Antibody Fv design against a bacterial nucleotidyltransferase domain protein

The target is a bacterial protein containing a polymerase beta nucleotidyltransferase domain, and the sequence used may be just one domain of it. Its binding site runs from a short helix at L88–D90, through a loop at L91–H93, into a helix that includes P94–E101. Strand residues R35 and I37 and loop residue G104 lie alongside.

Target sequence: MTSTIPTQAPQRFGLPEAAIGAIQLVMAAHPEVERAILYGSRAIGRQRPASDIDLTLIGAAITPGTMARIEAELDDLLLPWMIDLSRLADLSHPPLREHIERVGVVLYGREPSPAGTP

Starting Fv: VH: QVQLVQSGGEVKKPGASVKVSCKASGYTSDDAAYSWVRQAPGQGLEWMGWIDTYLDETNYEQKFQGRVTMTTDTSTGTAYMELRSLTSDDTAVYYCARVDYYSTSDHNTYGMDVWGQGTTVTVSS VL: DIQLTQSPDSLAVSLGERATINCKSSQSVYGPLLKTNQLAWYQQKPGQPPKLLIYWASNRASGVPDRFSGSGSGTDFTLTISSLQAEDVAVYYCQQFLKSPYTFGGGTKVDIK

Modelled complex:
């Protein structure tokens, strides 16, 4: 029997898969974005239905123009949640960085080639 | 420019409490982390804990857990550290330090590590 | 808790010469998710609060002279003063930010020989 019985996967982070996918597609359209890290209440499973989506972006080539374009594209998704978007390089205070390091989840990431070289 | 001004020095008896204030001025945002660090005479720096107004969280070093309370008053831009059940081992200079959520474009970047001038607390019988 | 051990406890260096201060952590202060060494260096002169010199192991804070540099990764870090000046007489501390409590090293006193 091949089956894994299809189960409805729990919503990840309290979000529909369609919402996660839409956010991932926005990130994928911007090659400067190497990773997008989800943190905050949704990352630890303590979200309320209206909780914000806390995201920080990693990528050395991300500019303020990149951030503004991504913000606009996320807004155009018309999601019912606020997306609190930042660039990791702009987040300076240690408790927030520790929180992200402790609970952060990679929501989007570009993988290196499986061949193993940059 | 930006600065932190702490309350004046205090002399306390064992068993008393002290509440040190740290008033921020010149900042454009209320979102920050405040760290409290103390330094006993002739000793190194000792981390006591932090309060983060963005995360709305506190974290205390284990030895102070149960004796310390860190708070902020965003309407006045003031952070507070209260240390209870004082002993002579608590005699030290107490510093606050603030890290803003954002850096400004006129300063390089990673959150001005601005320190208060220090508050001397002396605990004597 | 992450302990930081500084060496030496003190050193004396002639004006214009290189001073080297080491900081070793009991466990890595490299954050694997954010890929950053969460270590800072501070200068403290007598009667003054500490002043940030270096953050993330190697980044010089604003207004810090370029004779100050930081290097290292993981568990082993170095602060270097390439040409010691009279105003550099101070105690230097490392501090880690990977995991609360944000512990300090024991300090290194730098004097003019």
């Amino acid at each position: 029997m091949t089956s894994t019985i299809p189960t409805q996967a729990p919503q990840r982070f309290g979000l529909p898969e369609a919402a996660i996918g839409a956010i991932q597609l926005v990130m994928a359209a911007h090659p400067e974005v190497e990773r997008a890290i989800l943190y905050g209440s949704r990352a630890i499973g303590r979200q309320r239905p209206a909780s914000d989506i806390d995201l920080t972006l990693i990528g050395a080539a991300i500019t303020p123009g990149t951030m503004a374009r991504i913000e606009a594209e996320l807004d155009d998704l018309l999601l019912p949640w606020m997306i609190d978007l930042s660039r990791l390089a702009d987040l300076s205070h240690p408790p927030l960085r520790e929180h992200i390091e402790r609970v952060g989840v990679v929501l989007y990431g570009r993988e290196p080639s499986p061949a193993g070289t940059p | 420019q930006v600065q932190l001004v702490q309350s004046g020095g205090e002399v306390k008896k064992p068993g008393a409490s002290v509440k040190v204030s740290c008033k921020a001025s010149g900042y454009t945002s209320d979102d920050a982390a405040y760290s409290w660090v103390r330094q006993a005479p002739g000793q190194g720096l000792e981390w006591m804990g932090w309060i983060d107004t963005y995360l709305d969280e506190t974290n205390y070093e284990q030895k102070f857990q149960g004796r310390v309370t860190m708070t902020t008053d965003t309407s006045t831009g003031t952070a507070y550290m209260e240390l209870r059940s004082l002993t002579s081992d608590d005699t030290a200079v107490y510093y606050c330090a603030r890290v803003d959520y954002y850096s400004t474009s006129d300063h390089n970047t990673y959150g001005m590590d601005v320190w208060g001038q220090g508050t001397t607390v002396t605990v004597s019988s | 808790d992450i302990q930081l051990t500084q060496s030496p406890d003190s050193l004396a260096v002639s004006l214009g010469e290189r001073a080297t201060i080491n900081c070793k952590s009991s466990q890595s202060v490299y954050g694997p998710l954010l890929k950053t060494n969460q270590l800072a260096w501070y200068q403290q002169k007598p009667g003054q609060p500490p002043k940030l010199l270096i953050y993330w192991a190697s980044n010089r804070a604003s207004g810090v002279p370029d004779r100050f540099s930081g290097s290292g990764s993981g568990t082993d870090f170095t602060l270097t003063i390439s040409s010691l000046q009279a105003e550099d007489v101070a105690v230097y501390y490392c501090q880690q930010f990977l995991k609360s409590p944000y512990t300090f090293g024991g300090g290194t006193k730098v004097d003019i020989k």

Residues are numbered sequentially along each chain, not by an antibody scheme, and binder residues are marked VH or VL. All structures and outcomes here are computed, and none has been measured. Each design is compared with the template, the best design up to that point.

1. VL L98K replaces a CDR-L3 leucine that grazes target E98 and E101. The substitution is predicted to destabilize the complex, and the starting Fv remains the template. No reliable pose emerges for the variant. A lysine near these glutamates might seem attractive, and the old leucine's faint contacts do not explain the loss.

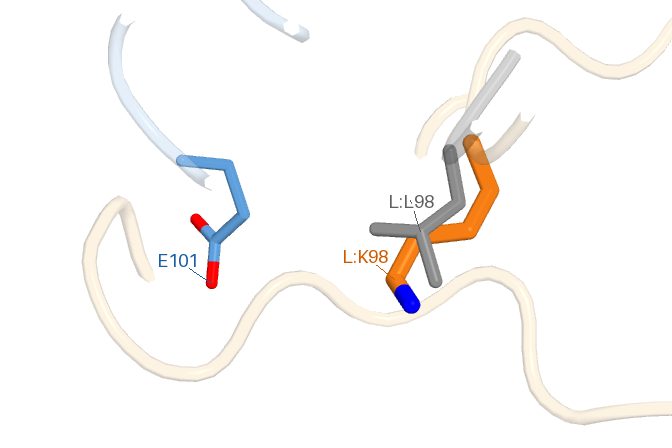
VL L98K is shown with target E101, with the old side chain in gray, the new one in orange and target residues in blue. Dashes in these pictures mark polar contacts in a single prediction; the text counts only contacts that most of the models share.

2. VL A61Q changes a CDR-L2 alanine that has no consistent contact with the target. Predicted binding is essentially unchanged, so the template stays. The glutamine also finds no partner, probably because the position lies outside the interface.

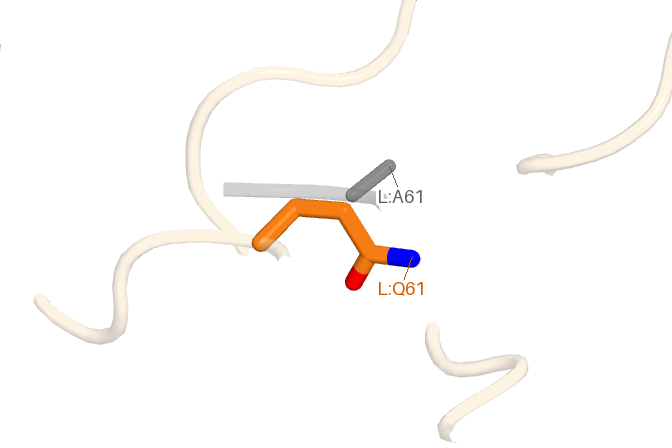
VL A61Q is shown, with no target residue near enough to draw.

3. VL Q38K alters a CDR-L1 glutamine in light contact with target R97. This design is a poorer predicted binder and is dropped. Its placement on the target is uncertain, but repulsion between the lysine and the positively charged arginine is a plausible cause.

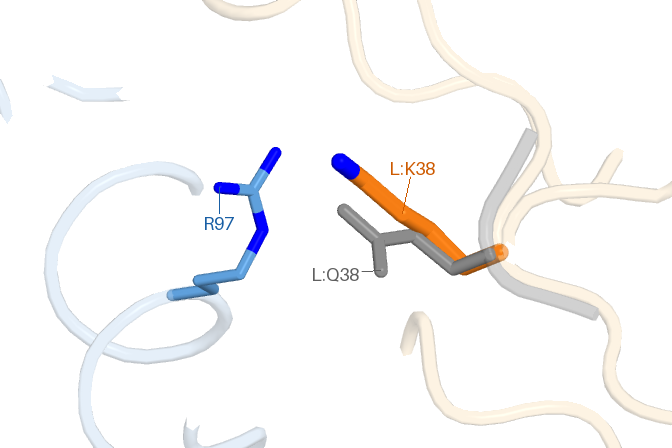
VL Q38K is overlaid on the template's pose, with target R97.

4. VL G31L puts a leucine in place of a CDR-L1 glycine that just brushes target E101. The model predicts a less stable complex, and the glycine is kept. The variant has no dependable pose. A large, branched side chain may not fit between this loop and the target helix.

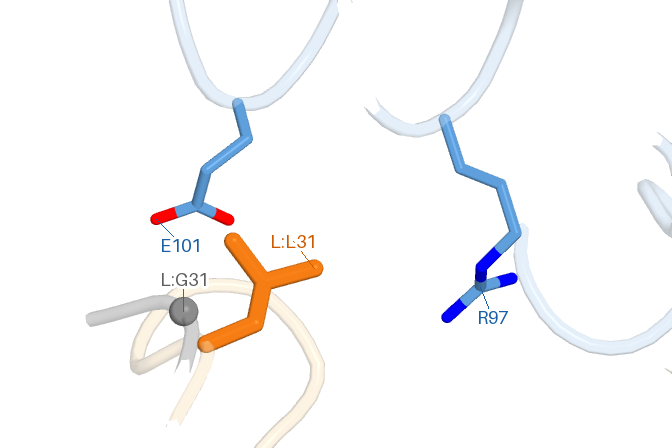
VL G31L is overlaid on the template's pose, with target R97 and E101.

5. VL Q38E returns to the glutamine at the edge of target R97. The result is a better predicted binder, which becomes the template. The glutamate forms a salt bridge with R97. It keeps the length of glutamine while adding a negative charge, so together with design 3 it suggests that charge complementarity matters here.

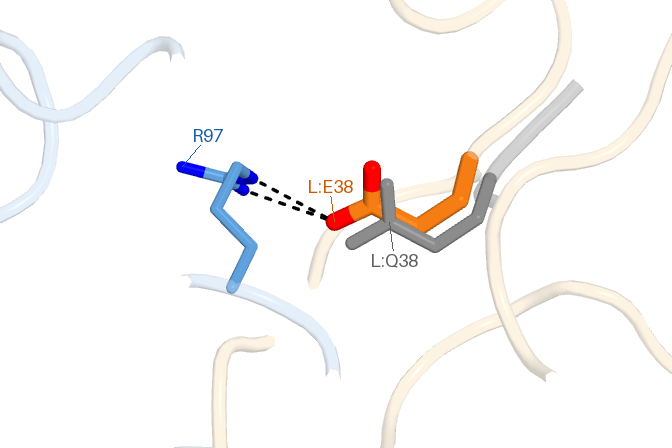
VL Q38E is shown with target R97.

6. VH Y102N replaces a CDR-H3 tyrosine that only skims target S92. Predicted stability is about the same, and the substitution is not kept. The asparagine makes no lasting contact, while VH Y110 now rests against target R97. The ring at VH 102 apparently contributes little in this template.

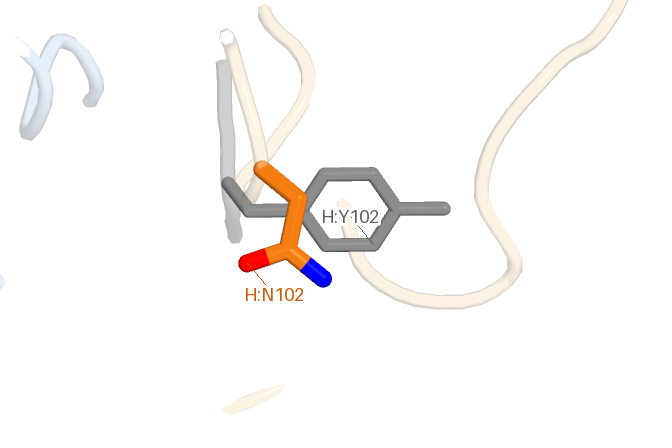
VH Y102N is shown, with no target residue within drawing distance.

7. VH D52G and VL L33F are made together. VH D52, in CDR-H2, lightly touches target H93 and P95. VL L33, in CDR-L1, lies against target I37, I100, E101 and G104, with backbone hydrogen bonds to R35 and E101. The pair is predicted to destabilize the complex severely and is discarded. No trustworthy pose remains. The phenyl ring may crowd the leucine's pocket, or the glycine may loosen CDR-H2, and this design cannot separate the two.

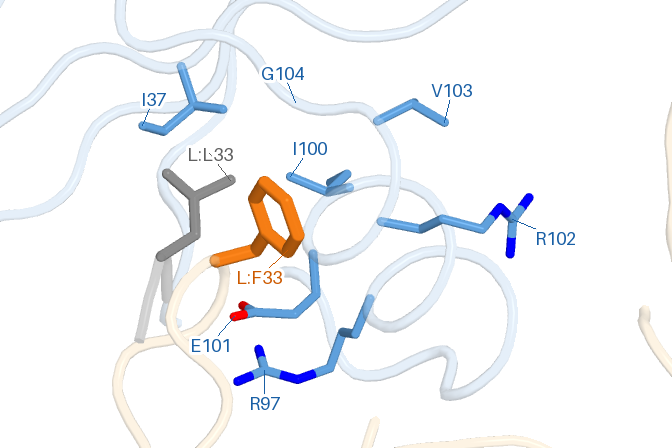
VL L33F is overlaid on the template's pose, with target I37, R97, I100, E101, R102, V103 and G104.

8. VL L33Y changes only that leucine, which is seated among target I37, I100, E101 and G104. It gives a far poorer predicted binder, and the template is unchanged. The pose is again unreliable. An aromatic residue here is enough to cause a large loss, probably because a rigid ring does not fit where leucine does and displaces the backbone hydrogen bonds. Phenylalanine may do the same in design 7, though that does not show VH D52G to be harmless.

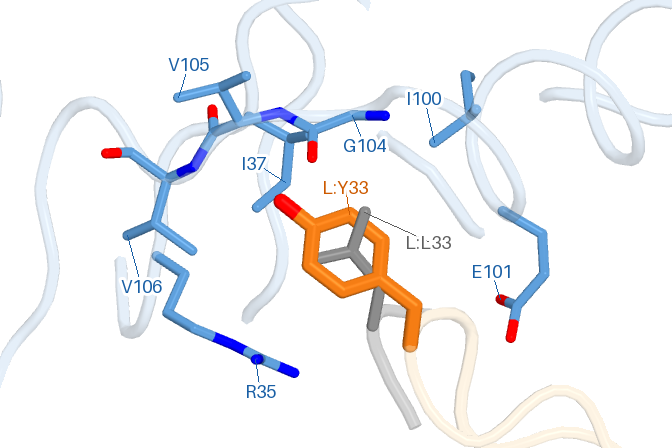
VL L33Y is shown with target R35, I37, I100, E101, G104, V105 and V106.

9. VH N108D swaps a CDR-H3 asparagine that has marginal contact with target S92. The change is neutral for predicted binding and is not carried forward. The aspartate makes no steady contact, so its charge probably has nothing to act on.

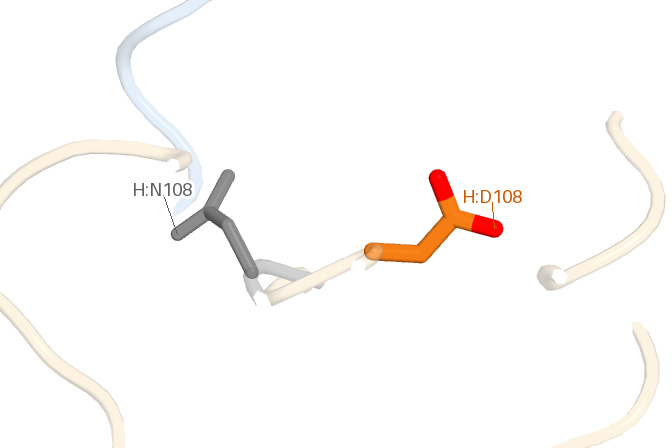
VH N108D is shown with the template overlaid on the variant's pose, and no target residue is close enough to draw.

10. VH Y110L and VL E38D are combined. The CDR-H3 tyrosine packs against target S92, and the glutamate holds the salt bridge to target R97. The complex is predicted to be about as stable as before, so the template keeps both old residues. The shorter aspartate loses R97, and the leucine sits against target P94. Elsewhere, VH N108 gains a hydrogen bond to the backbone of target A89 and packs against D90, while VH V99 loses target H93. The new CDR-H3 contacts may offset the missing salt bridge, but neither substitution is tested alone.

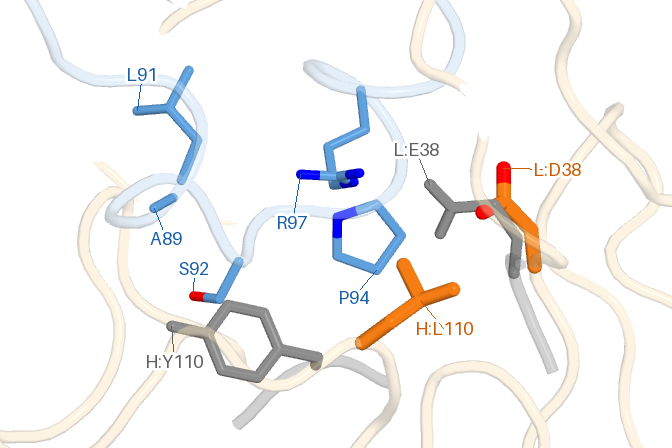
VH Y110L and VL E38D are shown with target A89, L91, S92, P94 and R97.

11. VL G31A revisits the glycine that brushes target E101. This substitution is predicted to stabilize the complex, and the design becomes the template. The alanine packs against E101, and VL K35 gains a salt bridge to target E34, although VL L33 loses contact with target I100. A methyl group seems to fill a gap too small for the leucine of design 4, and it may also stiffen the loop.

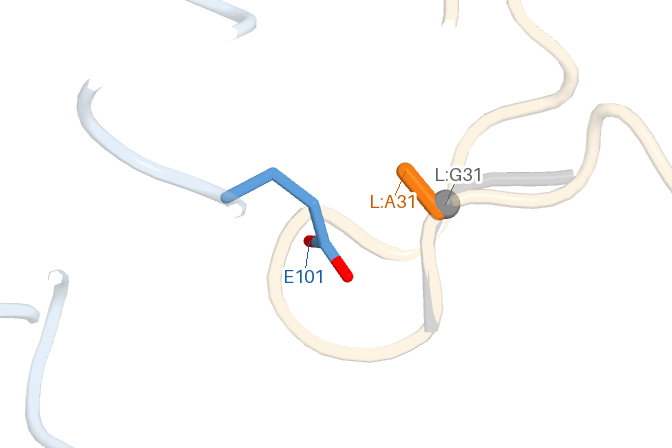
VL G31A is shown with target E101.

12. VH G111L replaces a CDR-H3 glycine that makes slight contact with target S92 and P94. The design is neither a better nor a poorer predicted binder, and the template stands. The leucine only grazes S92, so the extra bulk appears to be tolerated without adding useful packing.

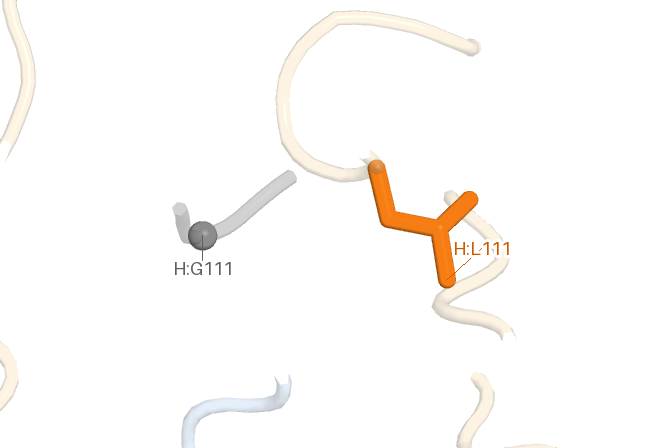
VH G111L is shown with the template overlaid on the variant's pose, and no target residue is near enough to include.

13. VH D52S and VH Y102K are introduced together. In this template, the aspartate hydrogen-bonds to target H93 and packs against H93 and P95, while the tyrosine has no steady contact. A better predicted binder results, and both substitutions enter the template. The serine keeps the hydrogen bond to H93, and the lysine packs against target L91, presumably through its aliphatic stem. VH Y101 also reaches L91, and VH D100 and S103 gain backbone hydrogen bonds to target S92. VH L55 loses target H99, and VH V99 loses H93. CDR-H3 seems to settle more closely along the target loop, but the gain cannot be assigned to either substitution alone.

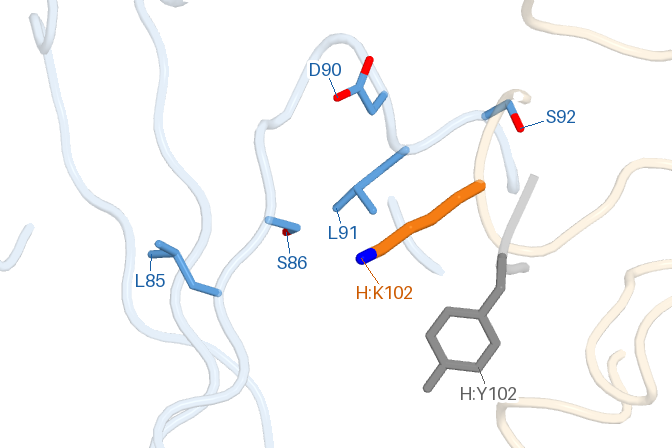
VH Y102K is shown with target L85, S86, D90, L91 and S92.

14. VH D30T changes a CDR-H1 aspartate with no regular target contact. Predicted stability holds level, and the substitution is left out. The threonine also stays clear of the target, which likely explains the lack of effect.

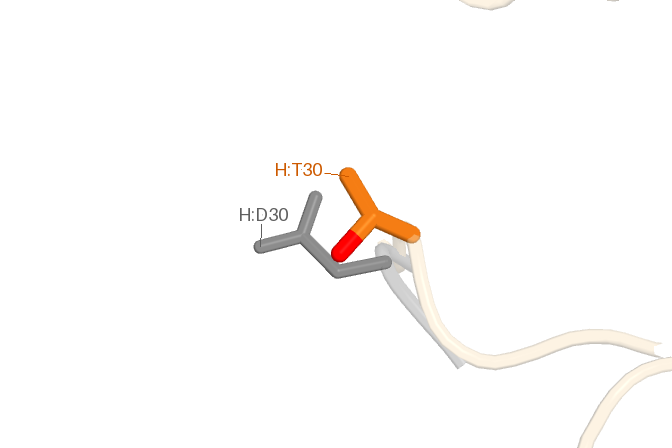
VH D30T is shown, with no target residue close enough to appear.

15. VL L34T replaces a CDR-L1 leucine that packs against target L88, R97, I100 and E101 and has a backbone hydrogen bond to E101. The prediction is a destabilized complex, so the leucine stays. The threonine keeps L88 and the backbone bond and adds another hydrogen bond to E101, but the remaining packing is lost. VH T109 gains a backbone hydrogen bond to target S92, and VL K35 no longer packs against target R35. The added polar contacts evidently do not make up for the lost nonpolar burial.

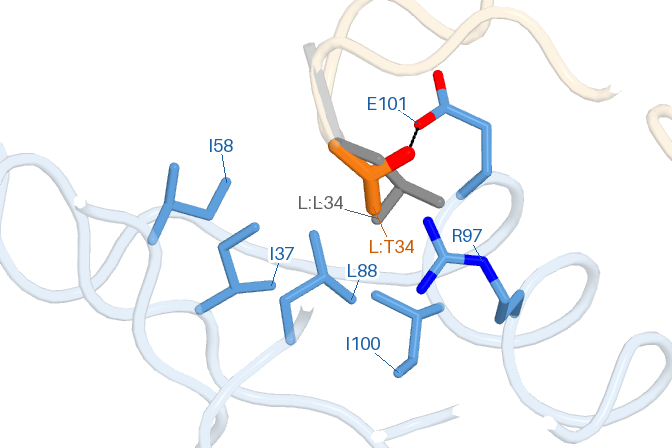
VL L34T is shown with target I37, I58, L88, R97, I100 and E101.

The best design overall is design 13, which carries VL Q38E, VL G31A, VH D52S and VH Y102K. It is a far better predicted binder than the starting Fv, and its interface is modelled with confidence.

Final Fv: VH: QVQLVQSGGEVKKPGASVKVSCKASGYTSDDAAYSWVRQAPGQGLEWMGWISTYLDETNYEQKFQGRVTMTTDTSTGTAYMELRSLTSDDTAVYYCARVDYKSTSDHNTYGMDVWGQGTTVTVSS VL: DIQLTQSPDSLAVSLGERATINCKSSQSVYAPLLKTNELAWYQQKPGQPPKLLIYWASNRASGVPDRFSGSGSGTDFTLTISSLQAEDVAVYYCQQFLKSPYTFGGGTKVDIK

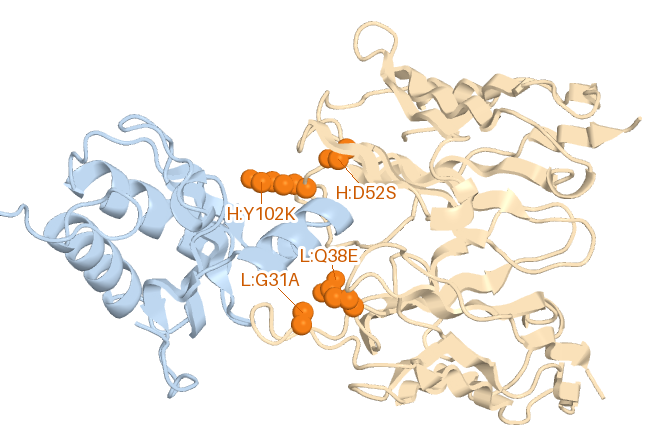
The final complex is shown with the target in pale blue, the binder in pale orange and the side chains that differ from the start as orange spheres.

Against this target, the predictions favor a closely fitted CDR-L1. Leucines at VL 33 and 34 cover the patch around target I37, L88 and I100, while their backbone hydrogen-bonds to R35 and E101. VL 31 suits a small residue, alanine, against target E101. VL 38 suits glutamate, which has the charge and reach to pair with target R97.

On the heavy chain, the predictions favor VH S52 and K102 as a pair, with serine bonding to target H93 and CDR-H3 lying along D90–S92. VH W50 and VL F97 and Y102 supply aromatic packing on target P94 and P95, and VL S100 and Y102 hydrogen-bond to E98, although none of these is varied here.

The predictions disfavor an aromatic ring at VL 33, a small polar residue at VL 34, bulk at VL 31, and lysine at VL 38 or 98. The substitutions tried at VL 61 and VH 30, 108 and 111 make little predicted difference.